Side-chain preferences of a minibinder directed at a DUF86 domain-containing protein

The target is a bacterial DUF86 domain-containing protein, or possibly one domain of it: MELEARKLLEDIRLAADRITSFIAGESLDTFRANELLRSAVERQFEIIGEALHRLERFSPAIAARISDYRRIIAFRNILIHGYDIIDVEVVWDAASIKLSVLKRQVEELAQSS

The starting design is a minibinder of 87 residues: GETLFEMLFREALRFLEQFLEVKEGFGIKLTLESAYEIALEALEEDVKREGFSEEESEDFVRWFKRTIERLRGMSLREAIEEIERMR

Predicted structure:
Amino acid sequence: MELEARKLLEDIRLAADRITSFIAGESLDTFRANELLRSAVERQFEIIGEALHRLERFSPAIAARISDYRRIIAFRNILIHGYDIIDVEVVWDAASIKLSVLKRQVEELAQSS
Amino acid sequence: GETLFEMLFREALRFLEQFLEVKEGFGIKLTLESAYEIALEALEEDVKREGFSEEESEDFVRWFKRTIERLRGMSLREAIEEIERMR
């Protein structure tokens, strides 16, 4: 695995770990009430989506092994360019439930290289 | 091989399909116009990253903007189906 792809996978892993840390002990209700927390989580998803987009360009075969990578890139594009399109519940679901699959897949790719 | 126009067409369609999946999967408000604007911005980022000149992508960008205007009023799903017929 080339060094650039490894760096991009590490960026994804770190941003995903930050989201996990940020929401530890939170619920949908506390997340909904905390605008600073929501902004911090959304920022990390933007970082993840950008890193996946670059990974797709450098190593499309590696990016394809992340099952929802294009959906995550789409999510980032909507977060950046959308005006109030994504509800808080959608961001919470992504952070609290869907993120674990991404973290596992990125860990596996980093180890198999 | 595949021309730049054909590559951008394929990528635009892939973006719109994924936006539809996000819209339907999460029940978000994503209008046809918003989806086109977001897709266009994502494609322009891609063109810059690939090192293509603005001139080389100009025909596709012009076509894509005209297509948005033609399909105004359609749902995102209907618009995707119509764009697929233009291949």

The site is largely helical. Helix 1 of the binder and the loop after it cover a mostly nonpolar surface that includes target Ala74, Ile78, Ile85 and Val90. Helix 2 passes target His81 and reaches a polar patch formed by target Glu50, His53, Arg57 and Arg76. All structures and outcomes described here are computational predictions, not measurements. Each trial mutates the current lead, initially the starting design, and is judged against it.

Trial 1. F19S replaces binder Phe19, which rests against target Ala74, Asn77 and Ile78 from helix 1. The model estimates that this mutation diminishes binding. No reliable pose emerges, but a small polar serine would probably leave this nonpolar patch uncovered.

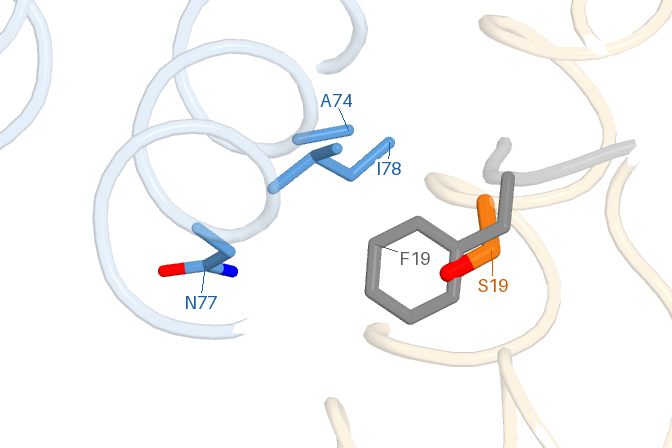
F19S beside target Ala74, Asn77 and Ile78, with the old side chain in gray, the new one in orange and target residues in blue. Here and below, any dashes link polar atoms that lie close in one sampled model; a bond that most other predictions lack is treated as absent in the text.

Trial 2. R14P alters binder Arg14, a helix 1 residue close to the similarly charged target Arg70. If this mutation is made, binding is predicted to be poorer. The binder cannot be placed with confidence. Proline lacks the backbone amide hydrogen that a helix relies on, a cost that plausibly outweighs any relief of repulsion.

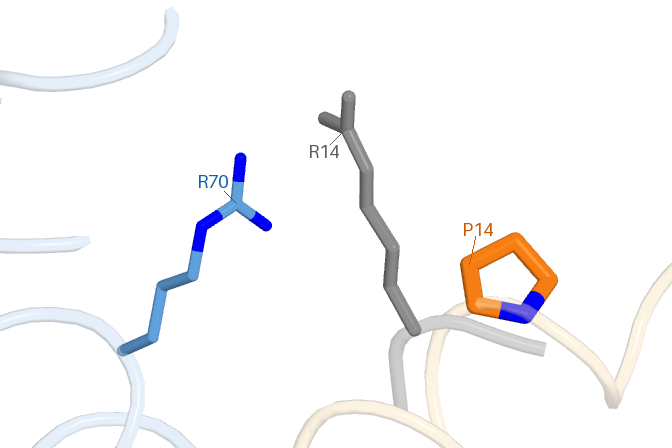
R14P shown with target Arg70.

Trial 3. E50D shortens binder Glu50 in helix 2, which lies against target Arg57 and forms a salt bridge with it. This variant is predicted to bind more tightly and becomes the current lead. Asp50 keeps the salt bridge without the packing, and binder Arg49 is no longer close to target Arg76. Reduced repulsion may contribute, but that pairing recurs in other models carrying Asp50, so the explanation is uncertain.

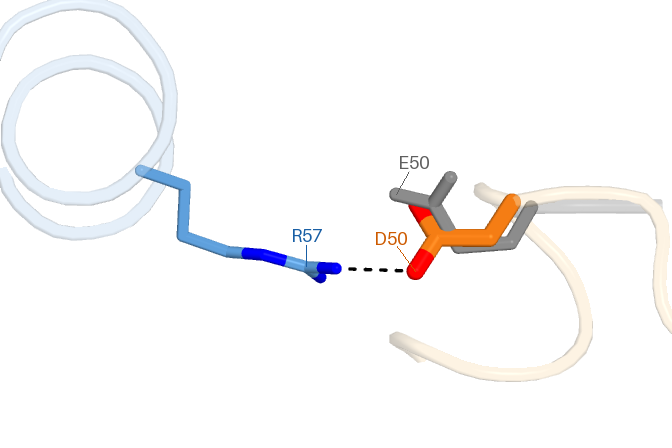
E50D beside target Arg57, with the old binder laid onto the new pose.

Trial 4. Consider F26I+A42T. Binder Phe26 in helix 1 contacts target Val90 and Lys98, while binder Ala42 in helix 2 only grazes target Asn77 and His81. Relative to the current lead, predicted affinity is greatly lowered, and no dependable pose is obtained. Losing the aromatic ring or placing β-branched residues in helices could be responsible, but the two mutations cannot be separated here.

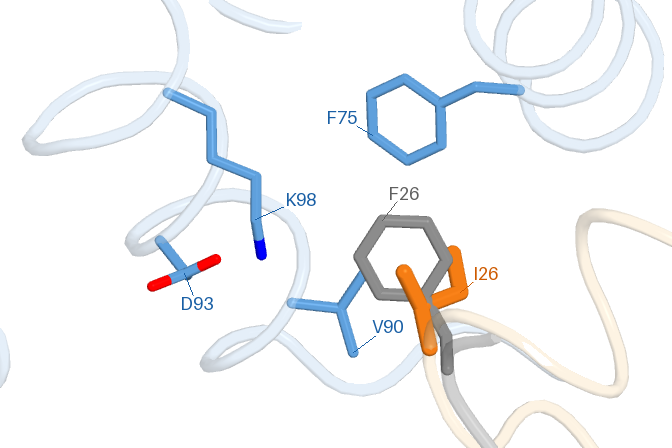
F26I among target Phe75, Val90, Asp93 and Lys98.

Trial 5. F26W enlarges the binder ring that meets target Val90 and Lys98. The computed verdict is strongly stabilizing for binding, and the current lead now carries F26W+E50D. Trp26 contacts target Arg71, Ile72, Phe75, Ala94 and Lys98. Elsewhere, binder Gln18 gains a hydrogen bond to target Glu56, binder Glu21 a salt bridge to target Arg71, and binder Ile28 a contact with target Phe75, although binder Val22 leaves target Ile78. The broad indole appears to fill a pocket between target helices and may seat helix 1 better as a whole.

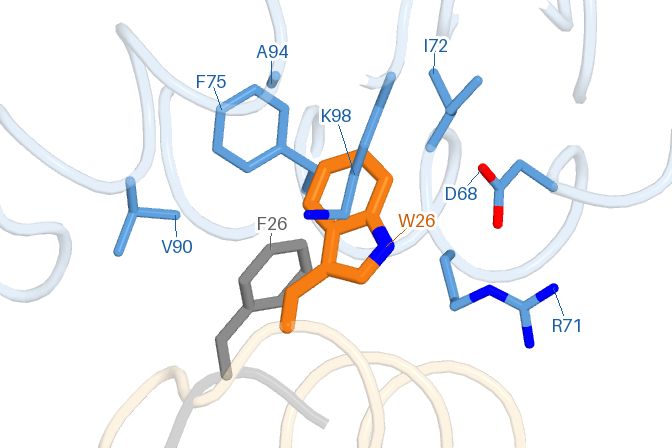
F26W among target Asp68, Arg71, Ile72, Phe75, Val90, Ala94 and Lys98.

Trial 6. E41G removes the side chain of binder Glu41 in helix 2, which touches and hydrogen bonds to target His81. The model estimates essentially unchanged binding, so the current lead is retained. Gly41 scarcely reaches the histidine, but binder Glu45 now leans on it. This neighbor may compensate, or the original hydrogen bond may be worth little in competition with water.

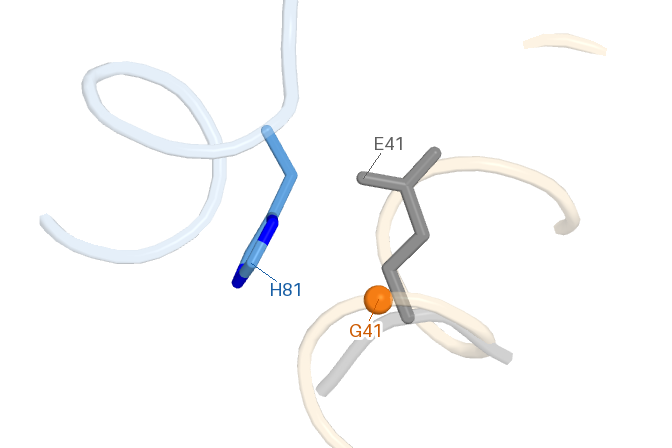
E41G next to target His81.

Trial 7. I80V trims binder Ile80 in helix 4, which has no persistent contact with the target. With this mutation, binding is expected to be comparable, and the current lead stands. Val80 also stays clear of the target, so the loss of one carbon presumably matters little.

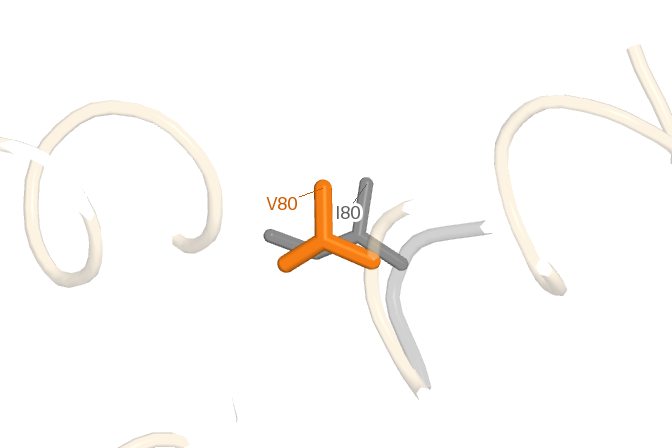
I80V, with no target residue near enough to be drawn.

Trial 8. F19K+E45D changes binder Phe19, which covers target Ala74, Asn77 and Ile78, and binder Glu45 in helix 2, which forms a salt bridge with target Arg76 and a hydrogen bond with target His81. The variant is predicted to bind far more loosely, and its placement is unresolved. Lysine would bring a charge onto a nonpolar surface, and aspartate might fall short of its partners, but neither effect is isolated.

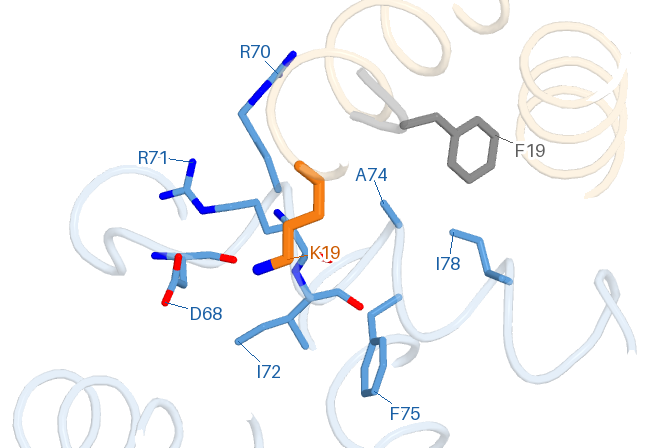
F19K laid onto the earlier design's pose, with target residues including Arg71, Ala74, Phe75 and Ile78.

Trial 9. Consider W26M, which puts a flexible chain where the binder's indole meets target Arg71, Ile72, Phe75, Ala94 and Lys98. Predicted affinity falls far below that of the current lead. Met26 retains only Phe75. Binder Glu21 loses its salt bridge, and binder Ile28 parts from target Phe75 and Ile78, though binder Val22 regains the latter. Hydrophobicity alone seems insufficient without the breadth of the ring.

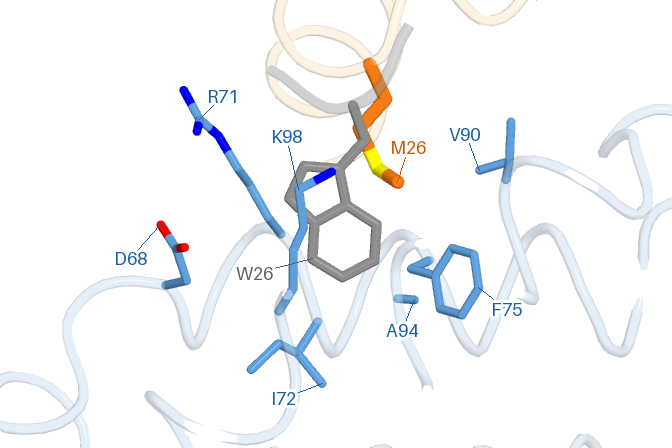
W26M with target residues including Arg71, Ile72, Phe75, Ala94 and Lys98.

Trial 10. W26I+I28M replaces the same tryptophan together with binder Ile28, a loop residue touching target Phe75, Ile78, Ile86 and Val90. The pair is computed to be strongly destabilizing for binding. Ile26 merely brushes target Val90 and Lys98, and Met28 keeps only Ile78 and Ile86. Binder Glu21 and Leu30 also lose target Arg71 and Ile85, respectively. The vacated pocket is a plausible cause, given trial 9, although the share due to Met28 is unknown.

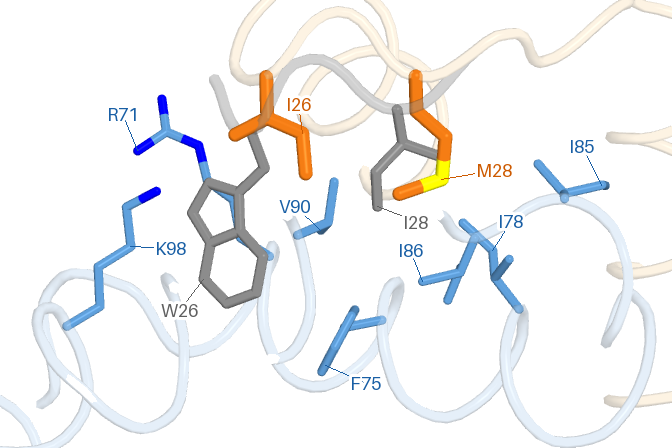
W26I+I28M among target Arg71, Phe75, Ile78, Ile85, Ile86, Val90 and Lys98.

Trial 11. I38W enlarges binder Ile38 in helix 2, which sits against target Asn77, Ile78, His81 and Gly82. The model estimates sharply diminished binding. Trp38 exchanges Asn77 for target Ile85 and hydrogen bonds to the backbone of His81, while binder Ile28 and Leu30 lose target Ile86 and Ile85, respectively. The bulky ring probably makes its own contacts at the expense of the binder's loop.

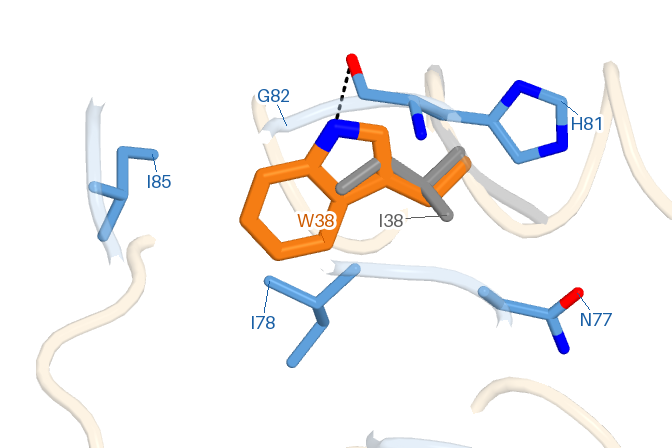
I38W beside target Asn77, Ile78, His81, Gly82 and Ile85.

Trial 12. A42L extends binder Ala42, which makes only glancing contact with target Asn77 and His81. If it is made, binding is expected to be poorer. Leu42 packs against both residues, and binder Lys29 gains a salt bridge to target Asp87. However, binder Phe15, Glu17 and Gln18 lose their respective interactions with target His53, Arg70 and Glu56. Added bulk under helix 2 may shift the binder and loosen helix 1.

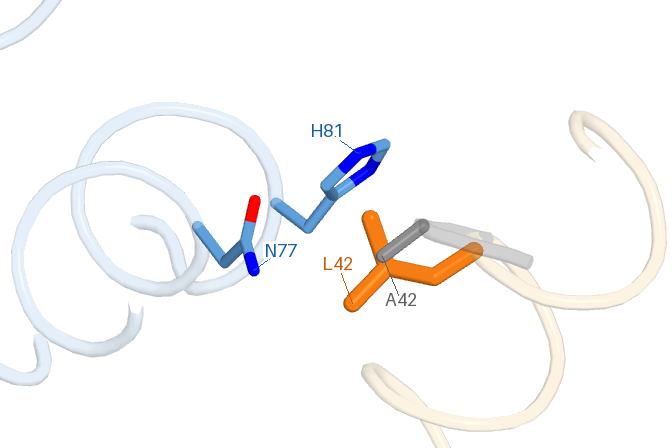
A42L facing target Asn77 and His81.

Trial 13. E41Y substitutes an aromatic ring for binder Glu41, a hydrogen-bonding partner of target His81. The variant is predicted to bind much like the current lead and is not adopted. Tyr41 lies against the histidine without the hydrogen bond. Together with the glycine result, this suggests a tolerant position.

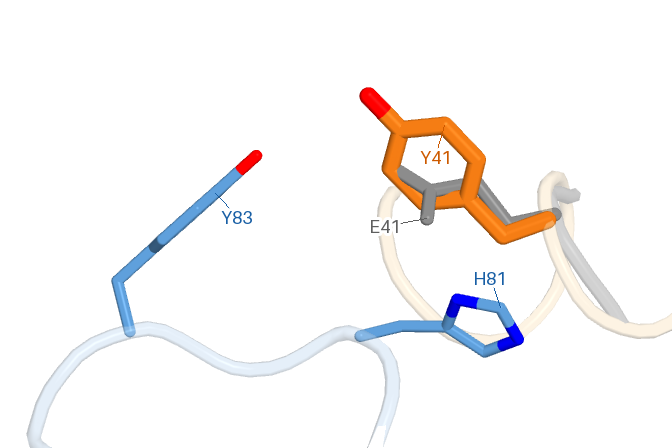
E41Y near target His81 and Tyr83.

Trial 14. Consider F19L+I80V, which alters binder Phe19, set against target Ala74, Asn77 and Ile78, and binder Ile80, away from the interface. Predicted affinity is raised, and both mutations enter the current lead. Leu19 keeps Ala74 and Ile78 but releases Asn77, while Val80 makes no lasting target contact. Because I80V alone is neutral in trial 7, F19L probably supplies the gain. Leucine may fit the nonpolar patch more comfortably than phenylalanine while giving coverage that serine cannot.

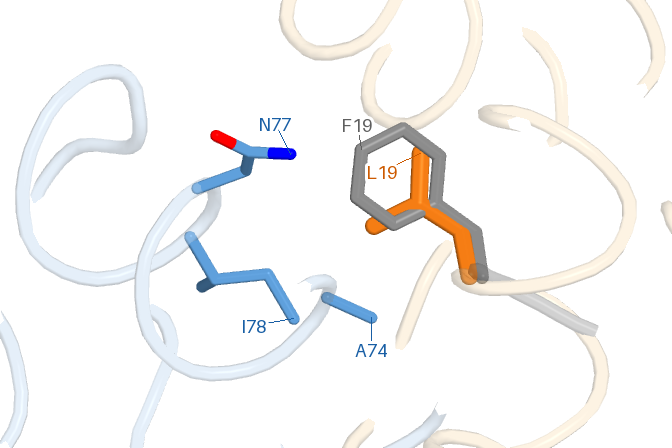
F19L beside target Ala74, Asn77 and Ile78.

Trial 15. W26A reduces binder Trp26, lodged among target Arg71, Ile72, Phe75, Ala94 and Lys98, to a methyl side chain. The computed effect on binding is strongly destabilizing, and no trustworthy pose remains. Alanine presumably leaves the pocket empty and deprives helix 1 of its anchor.

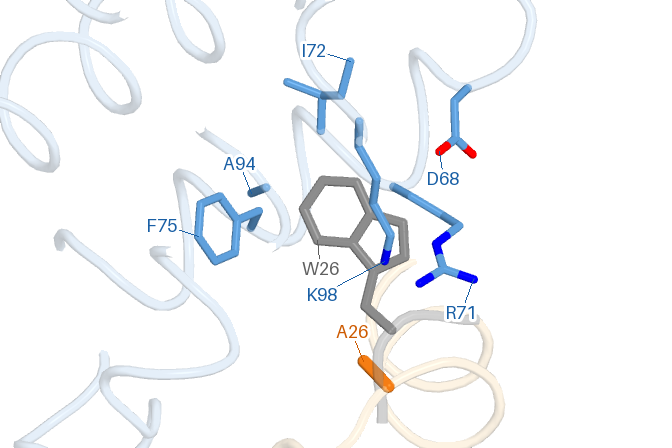
W26A among target Asp68, Arg71, Ile72, Phe75, Ala94 and Lys98.

Trial 16. D50W replaces binder Asp50, which forms a salt bridge with target Arg57. The model estimates little change in binding, and the current lead keeps its aspartate. Trp50 rests against the arginine, which gains a salt bridge with binder Glu11 and loses one with binder Asp46. The new packing and charge pairing may roughly offset what is lost.

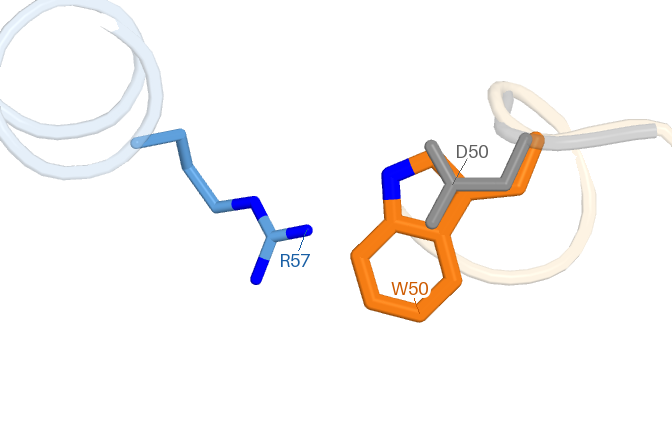
D50W next to target Arg57.

Trial 17. Q18L changes binder Gln18 in helix 1, which hydrogen bonds to target Glu56 and contacts target Arg70 and Ile73. The variant is predicted to bind far more loosely. Leu18 preserves both packing contacts but cannot form the hydrogen bond, and binder Glu21 no longer packs against target Arg70. The amide therefore seems important, perhaps because leucine leaves the target's carboxylate beside a nonpolar group.

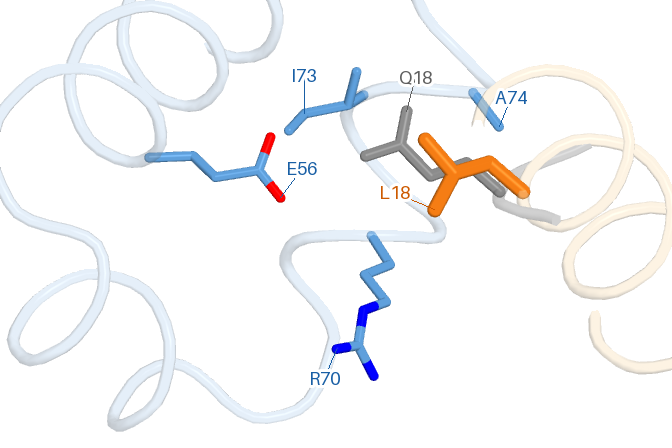
Q18L among target Glu56, Arg70, Ile73 and Ala74.

The best design overall comes from trial 14, carries F19L+F26W+E50D+I80V, and is predicted to bind far better than the starting design. Its sequence is: GETLFEMLFREALRFLEQLLEVKEGWGIKLTLESAYEIALEALEEDVKRDGFSEEESEDFVRWFKRTIERLRGMSLREAVEEIERMR

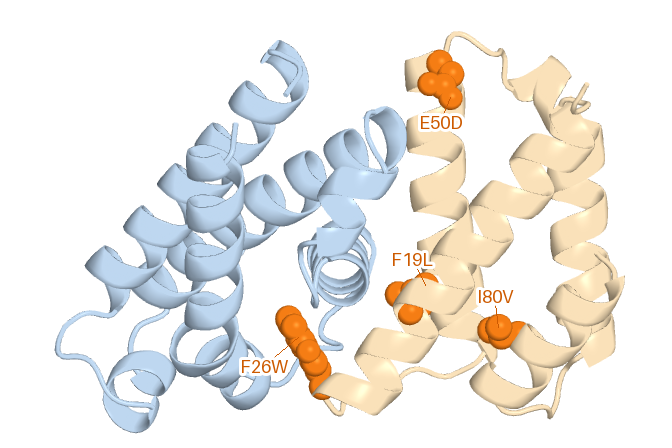
The whole final complex, with the target in pale blue, the binder in pale orange and side chains that differ from the start as orange spheres.

The predictions favor a binder anchored through helix 1. They call for tryptophan at position 26 to fill the pocket around target Ile72, Phe75 and Ala94, leucine at position 19 to cover target Ala74 and Ile78, and glutamine at position 18 to hydrogen bond with target Glu56. Binder Ile28 and Leu30 extend the nonpolar contact toward target Ile85 and Ile86. On helix 2, the modest side chains of Ile38 and Ala42 are preferred to the larger ones tried.

At the polar patch, the favored design sets acidic Glu45, Asp46 and Asp50 against target Arg76 and Arg57. Aspartate is preferred to glutamate at binder position 50, although tryptophan does about as well, and positions 41 and 80 tolerate the substitutions examined. The predictions argue against smaller side chains at position 26, a small polar residue at 19, loss of the amide at 18 and proline within helix 1. They also disfavor extra bulk at 38 or 42, where new local contacts come with losses elsewhere in the interface.